User: The target is a HutD family protein from Clostridiaceae, possibly a single domain: MDYKLQLIKKKHQKTSTWSGGTTTELFIYPKDASYADRNFKWRLSSATVEQEESNFTYLQGVNRWIMTLEGDIKLQHKGYGEKELKPFEPYNFSGQWETKSFGKVRDFNLMLKEDCSGEISSINIEKDMSREIYMHRQEIKNNNFSKVSYALYCVKGQILIRTFHDEVKLNEGDILIINCNLDVEEHEQSPKLYVDVHNNGEDEAVVTTAIVYQI

The starting binder is a 90-residue minibinder: GFTPLKDPDEAIKKIFEILEKYKKLIKEYKETGNKEALEEAKRVKKEDLWPGIEQLREFIKEEKDPKKKAELFAQYVRIWEVKFSIRRIL

The two are predicted to dock like this:
Amino acid sequence: MDYKLQLIKKKHQKTSTWSGGTTTELFIYPKDASYADRNFKWRLSSATVEQEESNFTYLQGVNRWIMTLEGDIKLQHKGYGEKELKPFEPYNFSGQWETKSFGKVRDFNLMLKEDCSGEISSINIEKDMSREIYMHRQEIKNNNFSKVSYALYCVKGQILIRTFHDEVKLNEGDILIINCNLDVEEHEQSPKLYVDVHNNGEDEAVVTTAIVYQI
Amino acid sequence: GFTPLKDPDEAIKKIFEILEKYKKLIKEYKETGNKEALEEAKRVKKEDLWPGIEQLREFIKEEKDPKKKAELFAQYVRIWEVKFSIRRIL
């Protein structure tokens, strides 16, 4: 499986300030897209929400995943119910829902347009331990996806990410994007990709992940 | 520590021996809770297994015969598969 890595150091990430807190854009695709223009296909962000009550921006045609990294949050979706989340609980909802949030949190947010699907998760790794992530290109259903992206965001600690050909160090706040092209017609010769995420730091490491499939 | 070997086939053989030791330590920890087995498994992985994997990677980089290079890479992938399966014991 051919893959390309993109390391984005914390210092190169853009943070915007708004009345209720800050938002750091971790990744946006395509490169020339902007959140303001709504011309992205998918986007990862982490916000620090410093007020107890906030209204989520209306985002037509956007599927969203959220988890908090710090703090508990309650989400109220007008006409669709409510959901309470503790840290690191992934939750999927529509950007078209009128959504109000309660709680001061730090979050991890994935936005997906119609030609993308995906999900988020988290990994806790004890000192000197590893987590191994296995990517099966040939086991993905034939959904006409042409590309898979895997994001690893170092929330806490320090990690070494090892692949067949590369070793990349992530400090707290760094994110690594692994991009893979898919062979959707025949996969018998498609190689597997293994990713070893090793905690080489002094304390427990916390890593959030996103996987994004694109047409 | 992993003793540098002069050829890749000997390195592969040694890496599989290290994997068996690592597997036994992980199984012991899983089955008995023996924390000393876990600490030794961490040492074996850090000091023996990863250096061996890295040495094999260098042999593959330097191999000029395409057929031999492909054979070495297949064993390298298998080493990663076995290492992954050992983690699933936990």
């Amino acid at each position: 499986m051919d893959y390309k890595l993109q390391l984005i150091k914390k210092k190169h990430q853009k943070t915007s300030t708004w009345s209720g807190g800050t938002t750091t854009e971790l990744f946006i695709y395509p490169k020339d897209a902007s959140y303001a223009d709504r011309n992205f296909k998918w986007r990862l962000s982490s916000a620090t929400v410093e007020q107890e009550e906030s209204n989520f921006t209306y985002l037509q045609g956007v599927n969203r995943w959220i988890m908090t990294l710090e703090g508990d949050i309650k989400l109220q979706h007008k006409g669709y119910g409510e959901k309470e989340l503790k840290p690191f609980e992934p939750y999927n909802f529509s950007g078209q829902w009128e959504t109000k949030s309660f709680g001061k949190v730090r979050d991890f947010n994935l936005m997906l347009k119609e030609d993308c699907s995906g999900e988020i998760s988290s990994i806790n790794i004890e000192k000197d331990m590893s987590r191994e992530i296995y990517m099966h290109r040939q086991e993905i259903k034939n959904n006409n996806f042409s590309k898979v992206s895997y994001a690893l965001y170092c929330v806490k600690g320090q990690i070494l990410i090892r692949t067949f050909h590369d070793e990349v160090k992530l400090n707290e706040g760094d994110i690594l994007i692994i991009n893979c092209n898919l062979d959707v017609e025949e996969h018998e010769q498609s190689p597997k990709l293994y990713v070893d995420v090793h905690n080489n730091g002094e304390d427990e490491a916390v890593v959030t992940t996103a996987i994004v499939y694109q047409i | 520590g992993f003793t540098p070997l002069k050829d890749p086939d000997e390195a592969i053989k040694k890496i599989f021996e290290i994997l068996e030791k690592y597997k036994k330590l992980i199984k012991e920890y899983k089955e008995t809770g023996n924390k000393e087995a876990l600490e030794e498994a961490k040492r074996v992985k850090k000091e023996d297994l990863w250096p061996g994997i890295e040495q094999l990677r260098e042999f593959i980089k330097e191999e000029k015969d395409p057929k031999k290079k492909a054979e070495l890479f297949a064993q390298y992938v298998r080493i990663w598969e076995v290492k992954f399966s050992i983690r699933r014991i936990l």

Where do they meet?

Expert: Binder helices 2 and 3 lie across target strands and loops around M129–Y134, R162–E167 and E188–D196. Residues numbered above 90 are the target's, and the rest are the binder's. All structures here, and the effect of every change, are inferred from computed predictions rather than measured.

User: What does K45S do? K45, in helix 2, hydrogen-bonds to S130 and forms a salt bridge with D196.

Expert: The mutant is predicted to bind far better and becomes the parent. S45 makes no lasting target contact, so contacts alone don't explain the gain. Perhaps lysine crowds K83, which also pairs with D196.

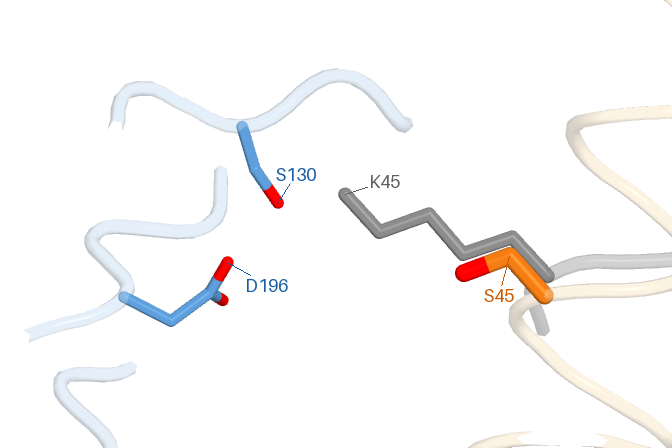
K45S near S130 and D196, with the old side chain gray, the new one orange and target residues blue. The close-ups each come from a single predicted structure, whose polar contacts are dashed; the description keeps to bonds found in a majority of the models.

User: And F84Q? This helix 3 ring rests against E132, Y134, Y194 and D196.

Expert: It is a far poorer predicted binder, with no reliable placement on the target. Polar glutamine probably cannot replace a broad ring covering the strands.

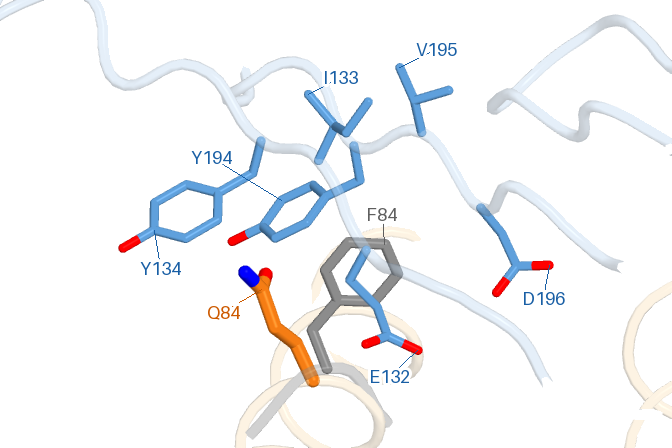
F84Q overlaid on the parent's pose, near E132, Y134, Y194 and D196.

User: What about S85P? S85, in helix 3, has no steady target contact.

Expert: It is far inferior by the score, and its docking is uncertain. Proline lacks a backbone NH and likely distorts the helix beside F84.

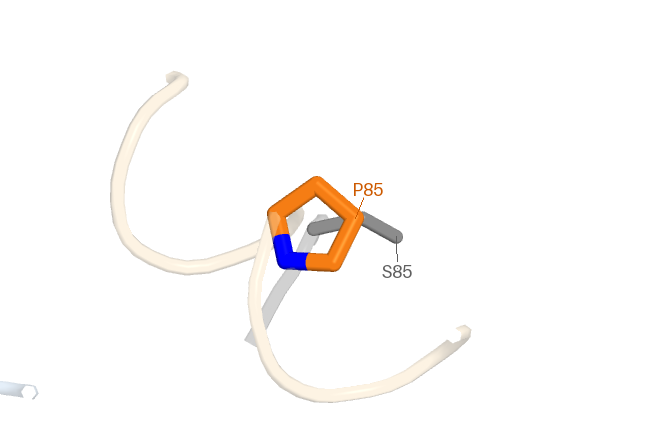
S85P overlaid on the parent's pose, with no target residue close enough to draw.

User: How does A11V+K83L fare? A11, in helix 1, makes no lasting target contact, while K83, in helix 3, pairs with D196.

Expert: This mutant is a far better predicted binder, and both changes are kept. Neither new side chain steadily touches the target. However, R87 trades its hydrogen bond to the S130 backbone for a salt bridge with D196, F73 reaches Q189, and V77 reaches S190. Removing lysine may free D196 for R87, but neither change can be credited separately.

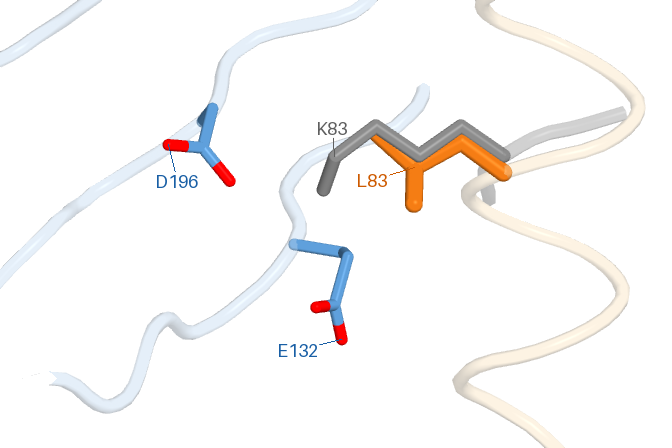
K83L near E132 and D196.

User: What of W80V+E81M, in helix 3? W80 lies against R162, T163, F164, Y194 and D196, and E81 forms a salt bridge with K192.

Expert: The pair is predicted to bind far worse, and no dependable pose emerges. A large ring and a charge pair disappear together, and either loss could matter.

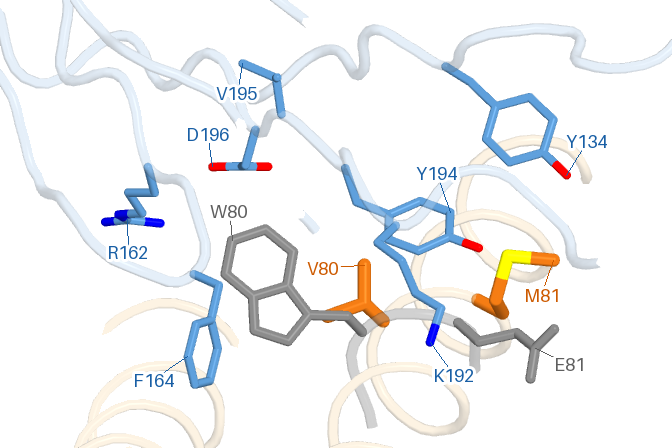
W80V+E81M near R162, F164, K192, Y194 and D196.

User: And E81D, which shortens that partner of K192?

Expert: It is superior by the score and becomes the parent. D81 retains the salt bridge, and now also rests against Y194 and hydrogen-bonds to it. The shorter side chain seems to place its carboxylate where it serves both.

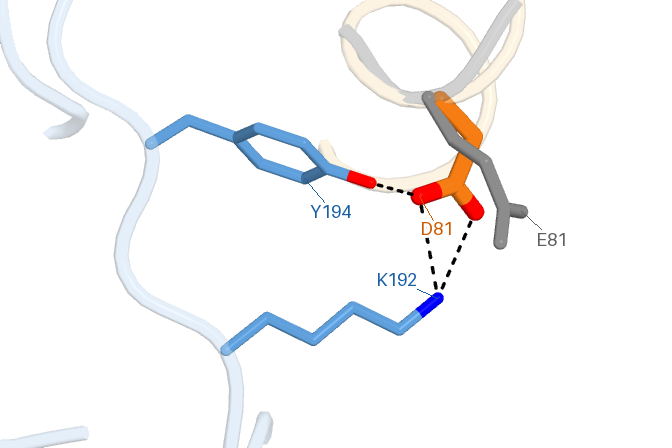
E81D beside K192 and Y194.

User: What does W80F do? W80 still spans R162, T163, F164, Y194 and D196.

Expert: Predicted binding is far worse. F80 touches only F164 and Y194, and F73 loses H165 and Q189. A single ring is probably too small to span this site.

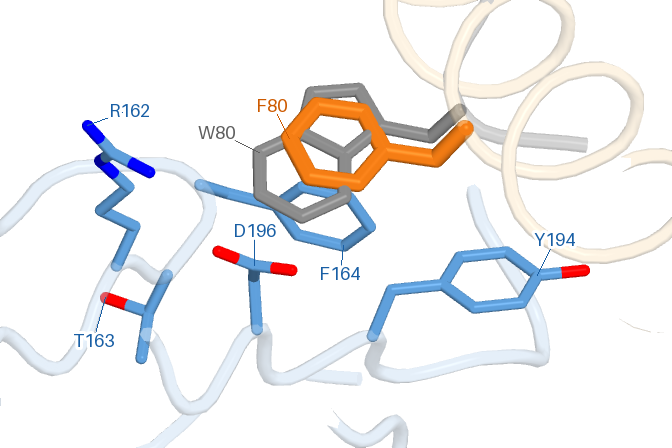
W80F among R162, T163, F164, Y194 and D196.

User: And W80F+D81E, altering both that tryptophan and the aspartate held by K192 and Y194?

Expert: This is a far poorer predicted binder than the parent. F80 again reaches only F164 and Y194, while E81 leans on Y194 without the salt bridge or hydrogen bond. K42 gains a hydrogen bond to the K127 backbone, but F73 loses Q189 and V77 loses S190. The longer acid evidently does not compensate for the smaller ring.

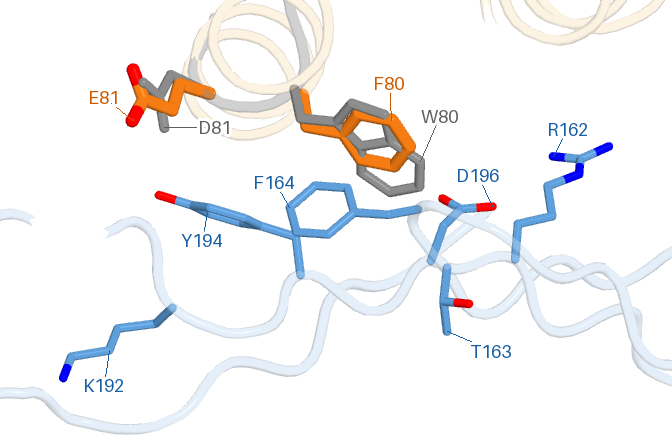
W80F+D81E near R162, F164, K192, Y194 and D196.

User: How about V77A? V77, in helix 3, sits against F164 and S190.

Expert: By the score, it is far inferior. A77 keeps F164 but not S190, and F73 loses Q189, although F84 and R88 pick up Y134. Alanine likely underfills the space between the target loops.

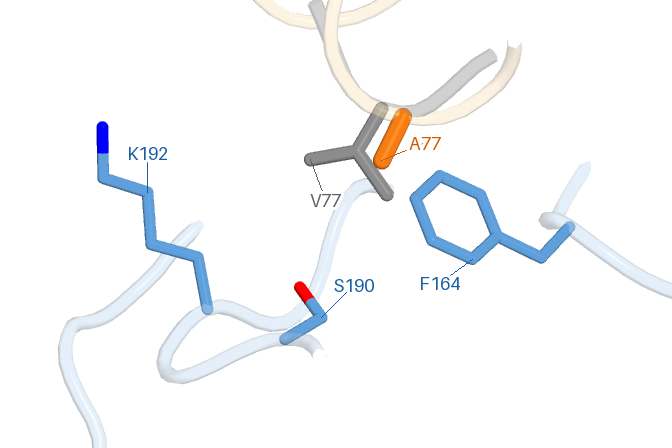
V77A near F164, S190 and K192.

User: What about L90F? L90, at the binder's tail, only grazes M129.

Expert: It is predicted to bind worse. F90 finds no steady partner, and losing so faint a contact does not clearly explain the decline.

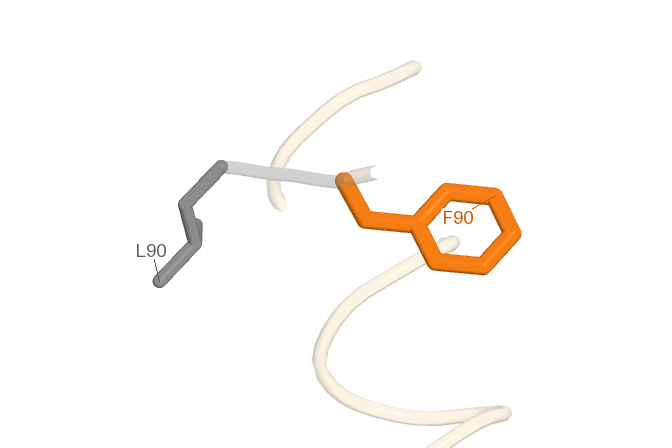
L90F with the parent overlaid on the mutant's pose, and no target residue close enough to draw.

User: And F84L? In this parent, F84 covers E132, Y194, V195 and D196.

Expert: The mutant is a far poorer predicted binder. L84 touches E132, Y134 and Y194, giving up V195 and D196. Together with the glutamine result, this suggests that the flat ring matters beyond simple hydrophobicity.

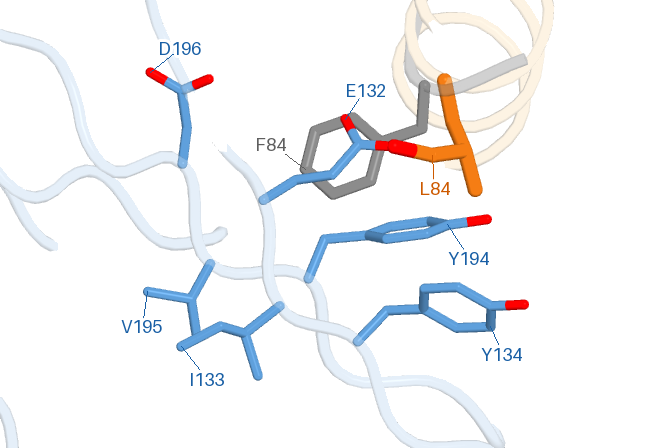
F84L near E132, Y134, Y194, V195 and D196.

User: What happens with F73R? F73, in helix 3, nestles against F164, H165 and Q189.

Expert: It is inferior by the score. R73 leaves those partners and merely brushes H187 and E188, while F84 gains Y134. A flexible, charged side chain apparently suits this partly aromatic patch less well.

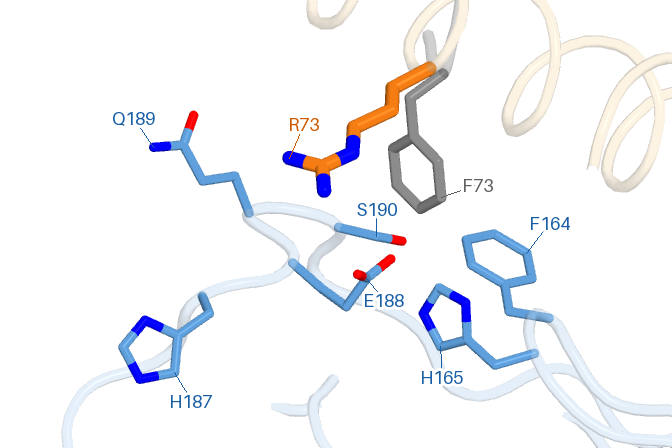
F73R near F164, H165, H187, E188 and Q189.

User: And L83G? L83 has no lasting contact with the target.

Expert: It is predicted to bind worse. G83 makes no steady contact either, so the cause may be internal: glycine can loosen the helix between W80 and F84.

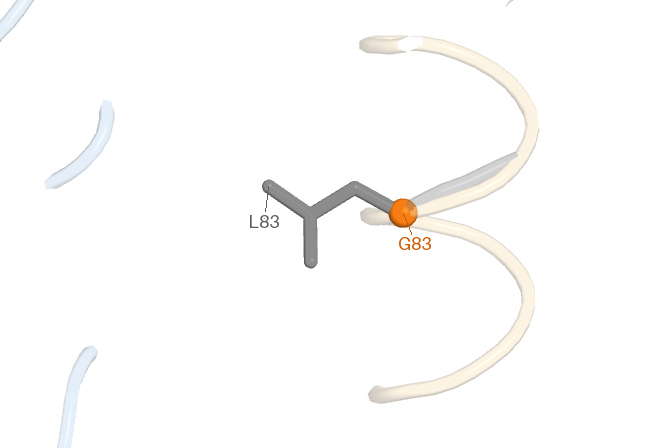
L83G, with no target residue close enough to draw.

User: What does K42Y do? K42, in helix 2, lies along D128 and M129.

Expert: The result is a far poorer predicted binder. Y42 keeps only M129 and the pose shifts, with V77 losing S190 and R87 losing E132, salt bridge included. The rigid ring may fit this edge badly and displace helix 3.

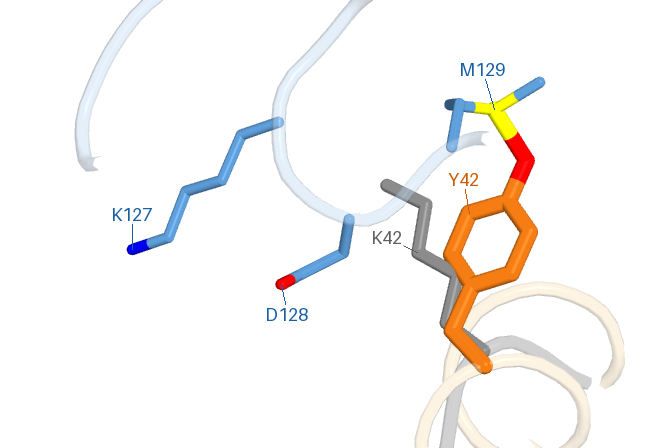
K42Y near K127, D128 and M129.

User: And R57Y? R57, in helix 2, lightly skims T163, F164, H165 and D166.

Expert: This mutant is far inferior by the score and cannot be placed with confidence. Such light contacts hardly explain that, though a positive charge may help near the acidic D166 and E167.

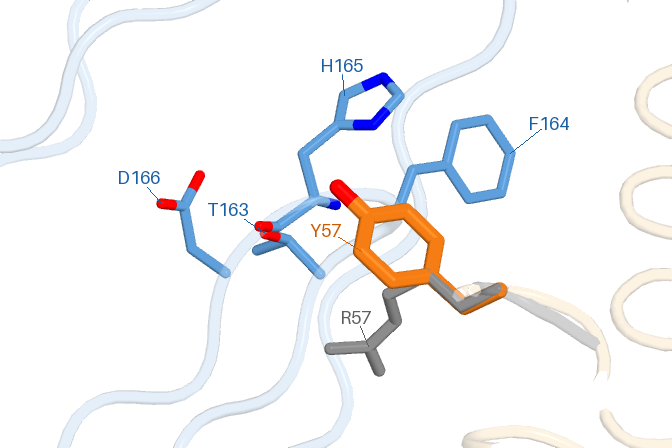
R57Y overlaid on the parent's pose, near T163, F164, H165 and D166.

User: How does V77L fare, at the valine touching F164 and S190?

Expert: It is predicted to bind far worse. L77 keeps both partners, but F73 loses F164 and Q189. The extra bulk probably pushes that neighboring ring out of place.

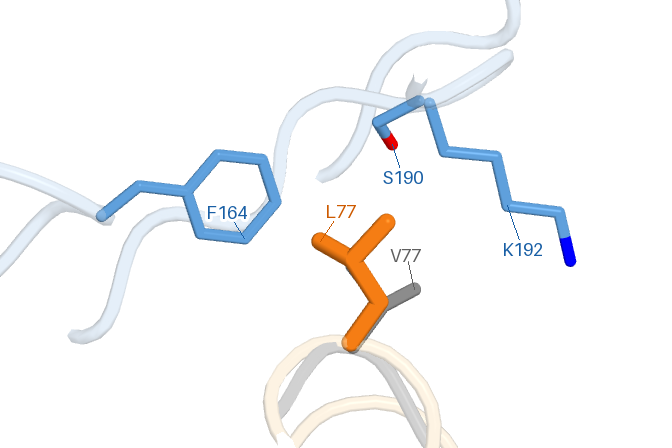
V77L near F164, S190 and K192.

User: And V77H, at the same spot between F164 and S190?

Expert: It is a far poorer predicted binder. H77 touches F164, P191 and Y194 and hydrogen-bonds to S190 and Y194, yet F73 loses H165 and Q189. Alanine, leucine and histidine all cost F73 its Q189 contact, suggesting that valine's size and shape help seat this end of the helix.

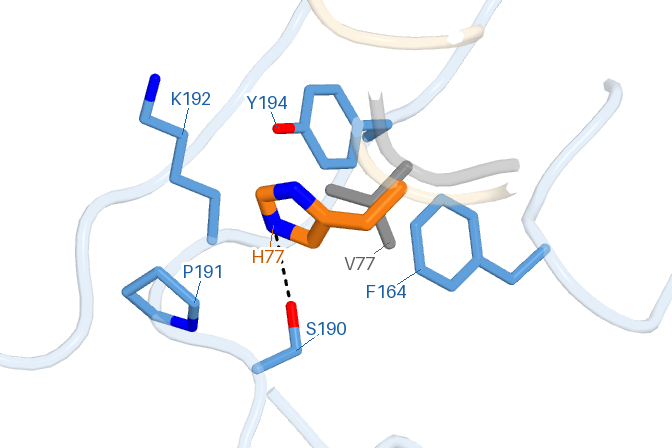
V77H near F164, S190, P191 and Y194.

User: What about W80Y, replacing the tryptophan that contacts R162, T163, F164, Y194 and D196?

Expert: The score rates it far inferior. Like phenylalanine, Y80 reaches only F164 and Y194, and V77 loses S190. A hydroxyl seems no substitute for tryptophan's fused rings.

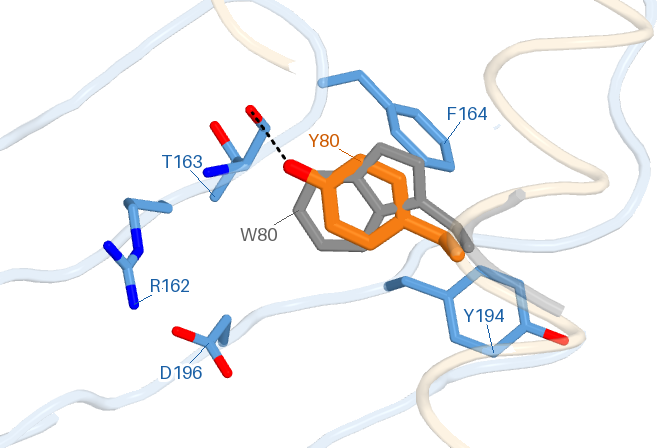
W80Y among R162, T163, F164, Y194 and D196.

User: Which design is best overall?

Expert: A11V+K45S+E81D+K83L, which is predicted to bind far better than the start and has a confidently modelled interface.

Its sequence is: GFTPLKDPDEVIKKIFEILEKYKKLIKEYKETGNKEALEEAKRVSKEDLWPGIEQLREFIKEEKDPKKKAELFAQYVRIWDVLFSIRRIL

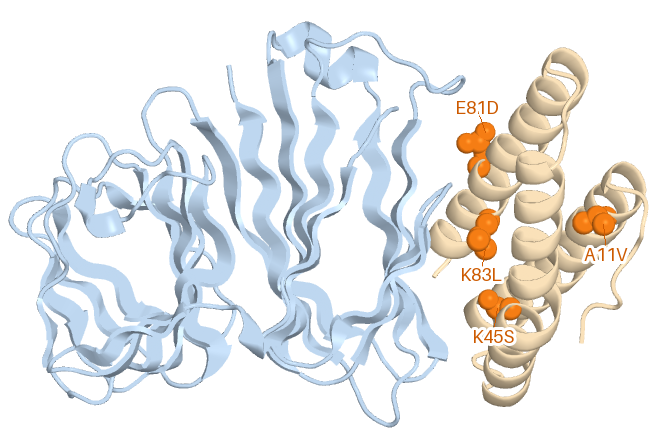
The whole final complex, with the target pale blue, the binder pale orange and side chains that differ from the start as orange spheres.

User: So what does this target want from a binder?

Expert: The predictions favor a continuous helix 3 presenting well-fitted rings. That means tryptophan at 80 spanning R162, F164, Y194 and D196, phenylalanine at 84 over the strands, and phenylalanine at 73 against F164 and H165. Position 77 favors compact valine, and 81 favors aspartate, which engages both K192 and Y194.

Around these, R87 pairs with E132 and D196, Y76 hydrogen-bonds to the F164 backbone, and W50 rests on R162 and D196, though none of these is varied. K42, R57 and L90 are each preferred to the aromatic replacement tried. Serine is favored over lysine at 45, as is leucine at 83 when accompanied by V11.

The predictions argue against smaller side chains at 80 or 84, resizing 77, arginine at 73, and glycine or proline within helix 3. Extra polar contacts are not automatically a gain; what seems to count is keeping that helix's whole face seated.